Mutating a minibinder against electron transfer flavoprotein subunit beta

The binder covered a patch of bacterial electron transfer flavoprotein subunit beta formed mainly by three helical segments and their neighboring loops, where exposed hydrophobic side chains lay among lysines and arginines. All complexes were modeled, so every contact and binding outcome here is a prediction rather than a measurement.

Target sequence: MKIVVCMKQVPDTETKVRIGPDGKTIDPTDVNYVVNPYDEYAVEEALKIKEEKGDGEVTILTLGPDRAIKAIRTALAMGADKAIHLKTDDKYLDSYAVAAALAHELKDMEYDLILTGKQAVDDDAAQIGARLGALLDIPCATVVTKLTIEDSTFTANREVEGGVEIVEGSLPAVITAQKGLNEPRYASLKGIMMAKRKPLEEKEPQLDEEKLEILKMEYPPERKGGRIVGKGPEAVPELVRLLHEEAKVI

Starting binder, 66 residues: SGYMAKMVVVLDFKKDKVYLDRVTFTEEQERQAREYLSKEPDVIFVVEPYDEENIKEFNDFMKEEQ

This is the structural model for those sequences.
Amino acid sequence: MKIVVCMKQVPDTETKVRIGPDGKTIDPTDVNYVVNPYDEYAVEEALKIKEEKGDGEVTILTLGPDRAIKAIRTALAMGADKAIHLKTDDKYLDSYAVAAALAHELKDMEYDLILTGKQAVDDDAAQIGARLGALLDIPCATVVTKLTIEDSTFTANREVEGGVEIVEGSLPAVITAQKGLNEPRYASLKGIMMAKRKPLEEKEPQLDEEKLEILKMEYPPERKGGRIVGKGPEAVPELVRLLHEEAKVI
Amino acid sequence: SGYMAKMVVVLDFKKDKVYLDRVTFTEEQERQAREYLSKEPDVIFVVEPYDEENIKEFNDFMKEEQ
Repeated sequence: MKIVVCMKQVPDTETKVRIGPDGKTIDPTDVNYVVNPYDEYAVEEALKIKEEKGDGEVTILTLGPDRAIKAIRTALAMGADKAIHLKTDDKYLDSYAVAAALAHELKDMEYDLILTGKQAVDDDAAQIGARLGALLDIPCATVVTKLTIEDSTFTANREVEGGVEIVEGSLPAVITAQKGLNEPRYASLKGIMMAKRKPLEEKEPQLDEEKLEILKMEYPPERKGGRIVGKGPEAVPELVRLLHEEAKVI
Repeated sequence: SGYMAKMVVVLDFKKDKVYLDRVTFTEEQERQAREYLSKEPDVIFVVEPYDEENIKEFNDFMKEEQ
């Protein structure tokens, strides 16, 4: 079974967002970028399906700038088999352009299942799964909290207002993962070591004409209590010092 | 006392280097270390109990790298 997981790196929710010099992008300076939490459920589900079937391949597909490599390597360390990085600059792409770029790459791939997070922390990314389904002309089930695959059929429990909707469809399909689908694993020692050797292909994305343009970004109004601007993390463990001083263990 | 000995392994994928260290943590110190390492852009990491089984697994893998 061939599974593709679409991942996106996003700013950490604790990051102070600054507007870049063009007024249209986020200033990446001092931004802590993390894997979209919902995409972690997608990675784990792919790994669980591969393990349950006893066969298959999990490919990570990510559209993003060079800072996305950490997230890709993390997914490989969790157990994904290979990755494709569609390298971008920091320029904003709307959800249609992102979905189109992913779809162009997916059309050249073999897959039985496409998994992605239900919603990124940014507002526009919530539509990616449904757009992929439309662009690839395959079924899409969104906001999934339980997924079962039997032969070429999926059964998905979708979280909806007031309850759960149970849907069935044929593979290939797009499934968007919601919190509660699984419990994402930490990378193991073996996983980290093996990840050094796993294929990571960097490519240029095929981009369509953008449908939406951000005119400007604005900072939200300050809330009661204001921002806490601090510096100086707590005492840093000895290991961090050793990373910067090249200590050896022999 | 709430200290536990841990094996911290870091893969710096930009420098192509692997680091192993023994660190004694409280639960809070471990949480802080994980938070700090998660913010380092060019590394991935694991924190495991410091015991003979995990040390043997690391050493066996490093031999295969040769």

Each design was made from, and compared with, the best binder so far, called the parent sequence.

Design 1. Ile44→Thr and Phe61→Trp were made together. Binder Ile44, on the third strand, had packed against target Arg73 and Ile192, and Phe61, on the second helix, against target Met193 and Met194. This was a much poorer predicted binder, with no reliable pose. Lost hydrophobic surface at 44 or added bulk at 61 could have been responsible.

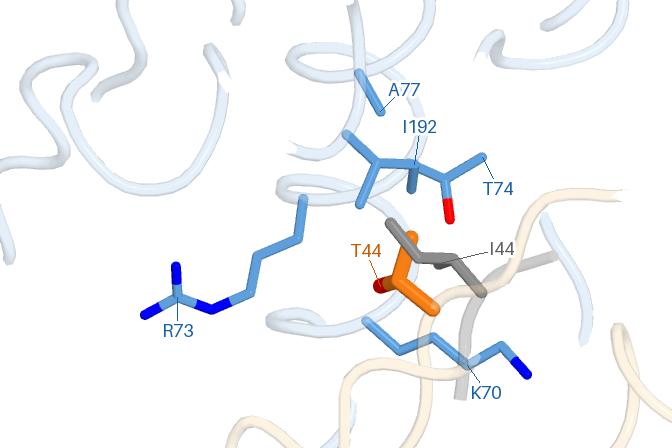
Ile44→Thr near target Arg73, Thr74 and Ile192, with the old side chain gray, the new one orange and target residues blue. In every panel, a dashed line is a polar contact in that particular model; the description keeps to bonds found in a majority of the models.

Design 2. Phe13→Asn changed a binder loop residue lying against target Ile69, Lys70 and Arg73, while Val46→Met changed a third-strand residue touching target Leu189 and Ile192. The design was expected to bind far more weakly and could not be placed confidently. Asparagine may have offered too little nonpolar surface, or methionine may have been too long.

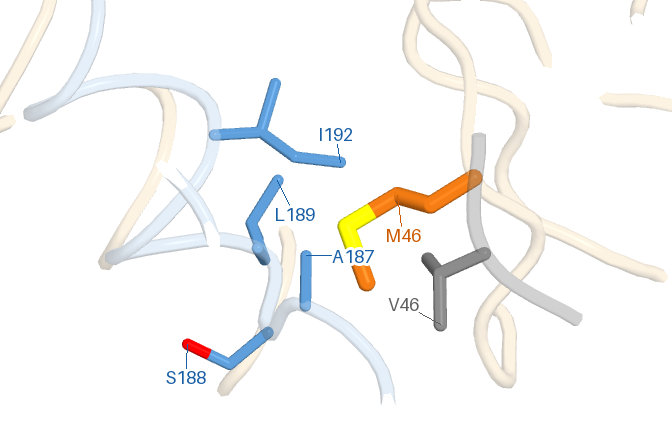
Val46→Met beside target Ala187, Ser188, Leu189 and Ile192.

Design 3. Asp16→Pro replaced a residue on the binder's second strand that had formed a salt bridge with target Lys196. Predicted binding fell sharply, and no dependable complex emerged. Proline lacks both the charge and a backbone amide hydrogen, so it may have distorted the strand as well as removing the bridge.

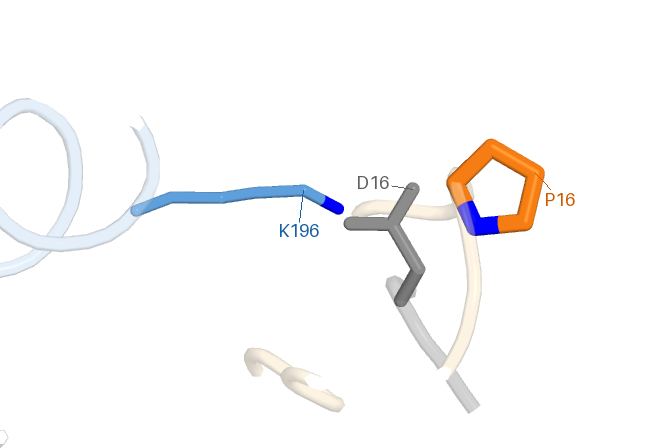
Asp16→Pro with target Lys196.

Design 4. Leu11→Met was paired with Glu64→Phe. Binder Leu11, on the first strand, had rested against target Lys196, and Glu64, on the second helix, had grazed target Arg197. Predicted binding was about unchanged, and the parent sequence stayed. In a shifted pose, Met11 reached target Ile192, Met193 and Lys196, and Phe64 lay against Arg197. Binder Val18, Ser38 and Val46 lost contacts, perhaps cancelling those gains.

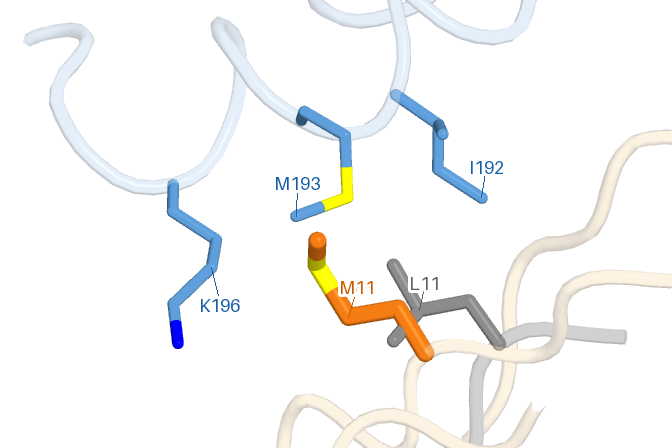
Leu11→Met near target Ile192, Met193 and Lys196.

Design 5. This design combined Tyr19→Phe and Val46→Phe. Binder Tyr19, on the second strand, had only brushed target Leu243, Glu246 and Ala247; Val46 had sat against target Leu189 and Ile192. The outcome was a far poorer predicted binder without a trustworthy pose. As in design 2, a larger residue may have crowded position 46, though the missing tyrosine hydroxyl could also have mattered.

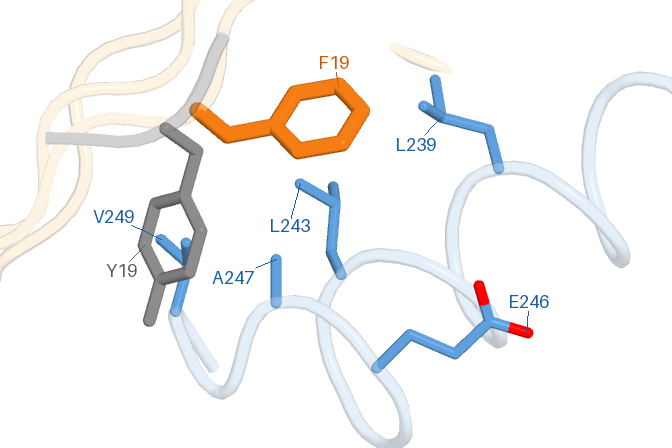
Tyr19→Phe near target Leu243, Glu246 and Ala247.

Design 6. Lys17→Leu altered a second-strand residue with no consistent target contact, and Glu40→Asp shortened a binder loop residue whose backbone had hydrogen-bonded to target Lys70. A weaker binder was expected, and its placement was uncertain. The contacts did not explain this, since aspartate retains the same backbone groups.

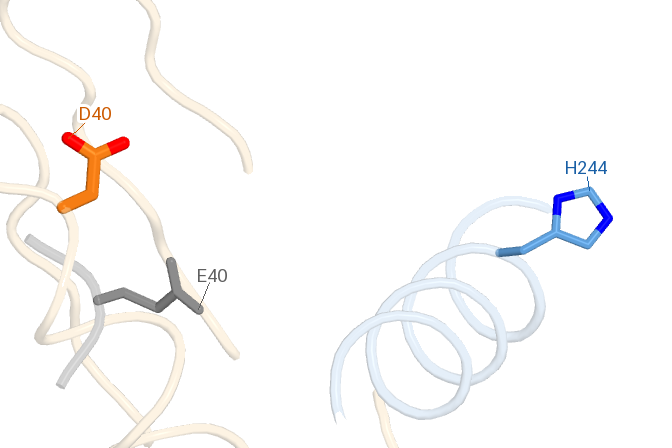
Glu40→Asp with target His244.

Design 7. Phe45→Ile changed a third-strand residue that had made only glancing contact with target Ile192. The design was a much poorer predicted binder and found no convincing pose. So small a contact hardly accounted for the loss; the ring may instead have supported the binder's own fold.

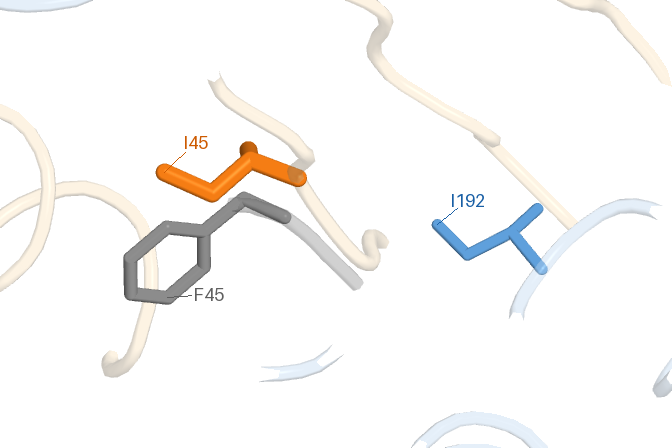
Phe45→Ile near target Ile192.

Design 8. Leu37→Tyr was made on the binder's first helix, where the leucine's backbone had hydrogen-bonded to target Lys70. It was expected to be a weaker binder. Tyr37 kept that bond and added packing on target Val240, but the pose moved. New contacts formed with target Leu243 and Tyr186, while binder Val18 left target Lys196 and binder Glu57 left target Leu189. The trade was apparently unfavorable.

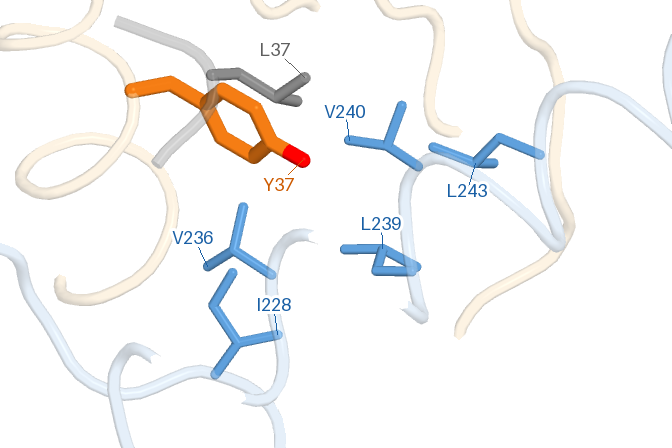
Leu37→Tyr near target Val236, Leu239, Val240 and Leu243.

Design 9. Val18→Phe came with Asp51→Thr. Binder Val18, on the second strand, had touched target Met193 and Lys196, while loop residue Asp51 had no lasting target contact. The result was a far better predicted binder and became the parent sequence. Phe18 kept both contacts and added target Ile192; Thr51 still made no steady contact. Binder Glu48 now packed on target Leu189 and hydrogen-bonded to its backbone, and binder Glu57 reached target Met193. The ring plausibly covered the hydrophobic patch more fully, but neither mutation was tested alone.

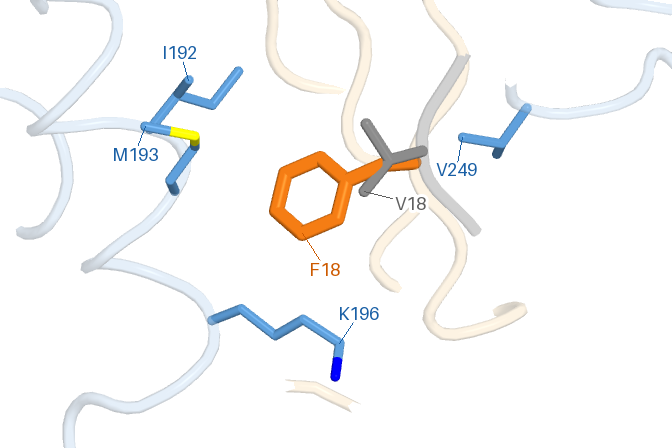
Val18→Phe among target Ile192, Met193, Lys196 and Val249.

Design 10. Leu11→Tyr replaced a first-strand residue that by then touched target Ile192 and Lys196. This design was expected to be a stronger binder and was carried forward. Tyr11 had the same partners, and binder Glu65 gained packing against Lys196. A flat ring may have suited the lysine's hydrocarbon chain better than leucine or methionine did.

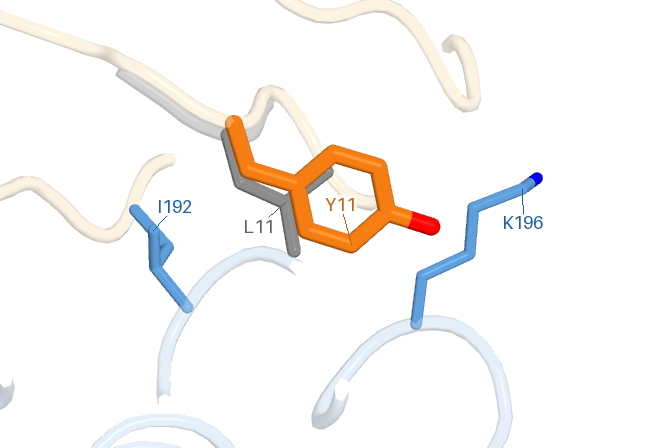
Leu11→Tyr beside target Ile192 and Lys196.

Design 11. Phe13→Leu revisited the binder loop residue lying on target Ile69, Lys70 and Arg73. The design was a comparable predicted binder, so phenylalanine was retained. Leu13 touched all three residues in a shifted pose, and the backbone of binder Ser38 gained a hydrogen bond to Lys70. Nonpolar surface seemed sufficient here, even without a ring.

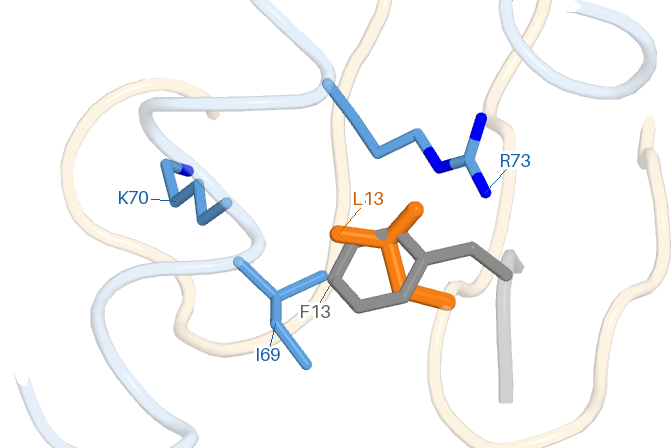
Phe13→Leu against target Ile69, Lys70 and Arg73.

Design 12. Phe13→Glu and Tyr19→Val were combined. Binder Phe13 had covered target Ile69, Lys70 and Arg73, and Tyr19 had skimmed target Glu246 and Ala247. A much weaker binder was expected, with no credible pose. Despite the positive charges nearby, glutamate may have been a poor substitute for hydrophobic packing, in line with design 2. Losing Tyr19 was another possible cause, as in design 5.

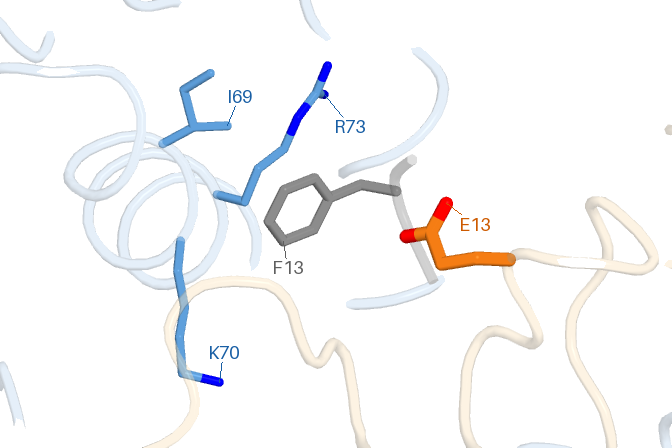
Phe13→Glu, overlaid on the earlier design's pose, near target Ile69, Lys70 and Arg73.

Design 13. Phe58→Tyr added a hydroxyl to a second-helix residue resting on target Met193. Predicted binding held about level, and the mutation was not kept. Tyr58 made the same contact, suggesting that the hydroxyl was tolerated but added little.

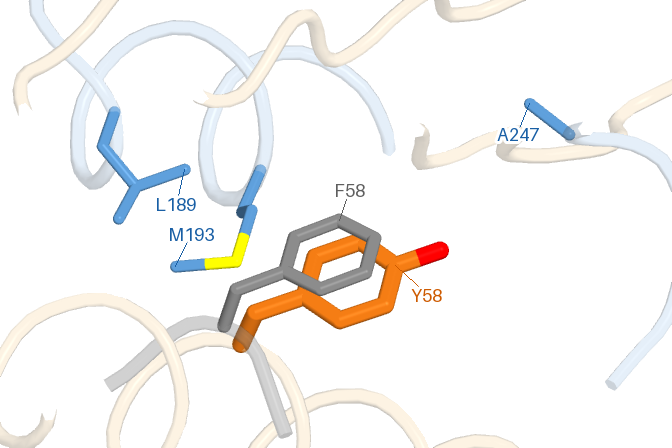
Phe58→Tyr near target Leu189, Met193 and Ala247.

Design 14. Ile44→Leu reshaped the third-strand side chain that met target Arg73, Thr74 and Ile192. This was a poorer predicted binder. Leu44 kept those partners, but binder Tyr11 lost target Ile192 and binder Val46 lost target Ala187. With design 1, this suggested that the site suited isoleucine's combination of hydrophobic bulk and branching near the backbone.

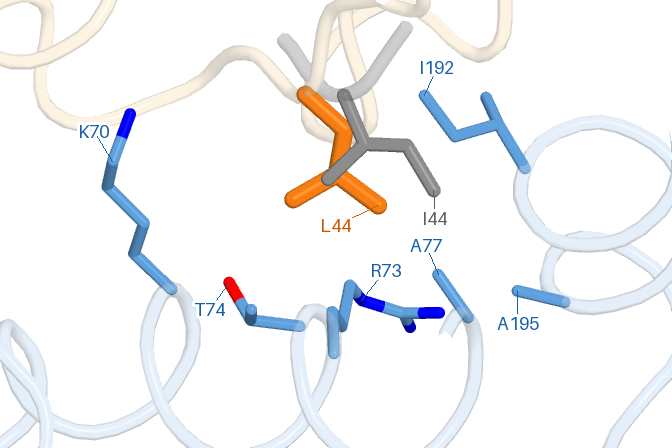
Ile44→Leu near target Arg73, Thr74 and Ile192.

Design 15. Val46→Thr changed the third-strand residue packed against target Ala187, Ser188, Leu189 and Ile192. The design was expected to be a stronger binder and replaced the parent sequence. Thr46 hydrogen-bonded to the Ala187 backbone and still packed on the other three, although binder Tyr11 lost target Ile192. Unlike methionine or phenylalanine, threonine preserved valine's compact shape, and its hydroxyl probably supplied the new bond.

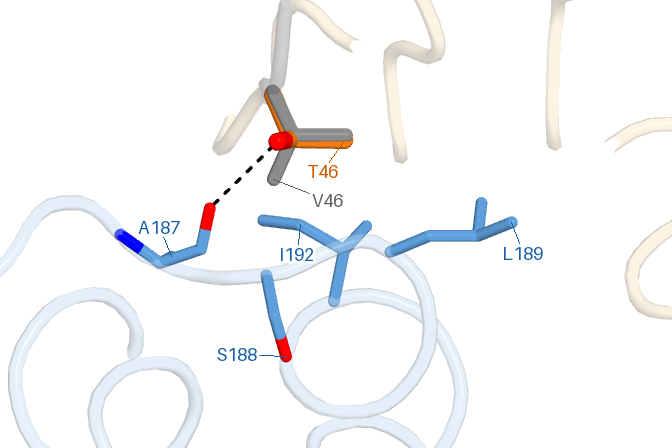
Val46→Thr beside target Ala187, Ser188, Leu189 and Ile192.

Design 15 was the best overall, carrying Leu11→Tyr, Val18→Phe, Val46→Thr and Asp51→Thr. It had a confidently modeled interface and was a far better predicted binder than the starting sequence.

Final binder: SGYMAKMVVVYDFKKDKFYLDRVTFTEEQERQAREYLSKEPDVIFTVEPYTEENIKEFNDFMKEEQ

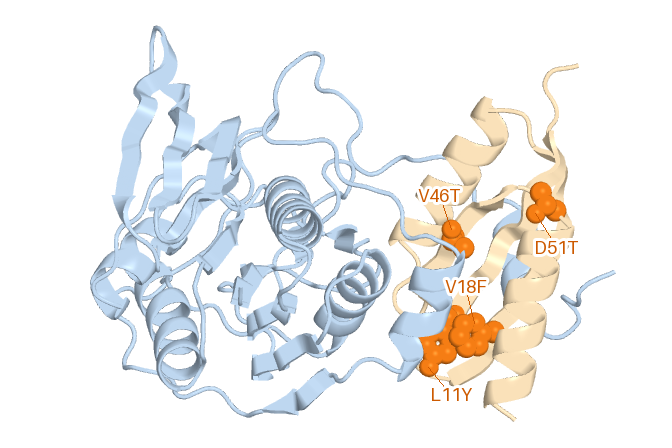
The final complex, with the target pale blue, the binder pale orange and side chains that differ from the start as orange spheres.

The predictions favored close coverage of target Leu189, Ile192, Met193 and Lys196. On the binder, this meant aromatic rings at 11 and probably 18, phenylalanine or tyrosine at 58, isoleucine at 44, and a compact hydrogen-bonding residue at 46 beside the backbone of target Ala187. Position 13 accepted phenylalanine or leucine against target Ile69, Lys70 and Arg73. Binder Asp16, Glu64 and Glu65 supplied salt bridges to target Lys196 and Arg197, while backbone groups at 37, 40 and 43 held target Lys70.

The predictions argued against proline at 16, tyrosine at 37, leucine at 44 and isoleucine in place of Phe45. Less certainly, because these mutations came in pairs, they disfavored polar residues at 13 and 44, large residues at 46, and replacing Tyr19.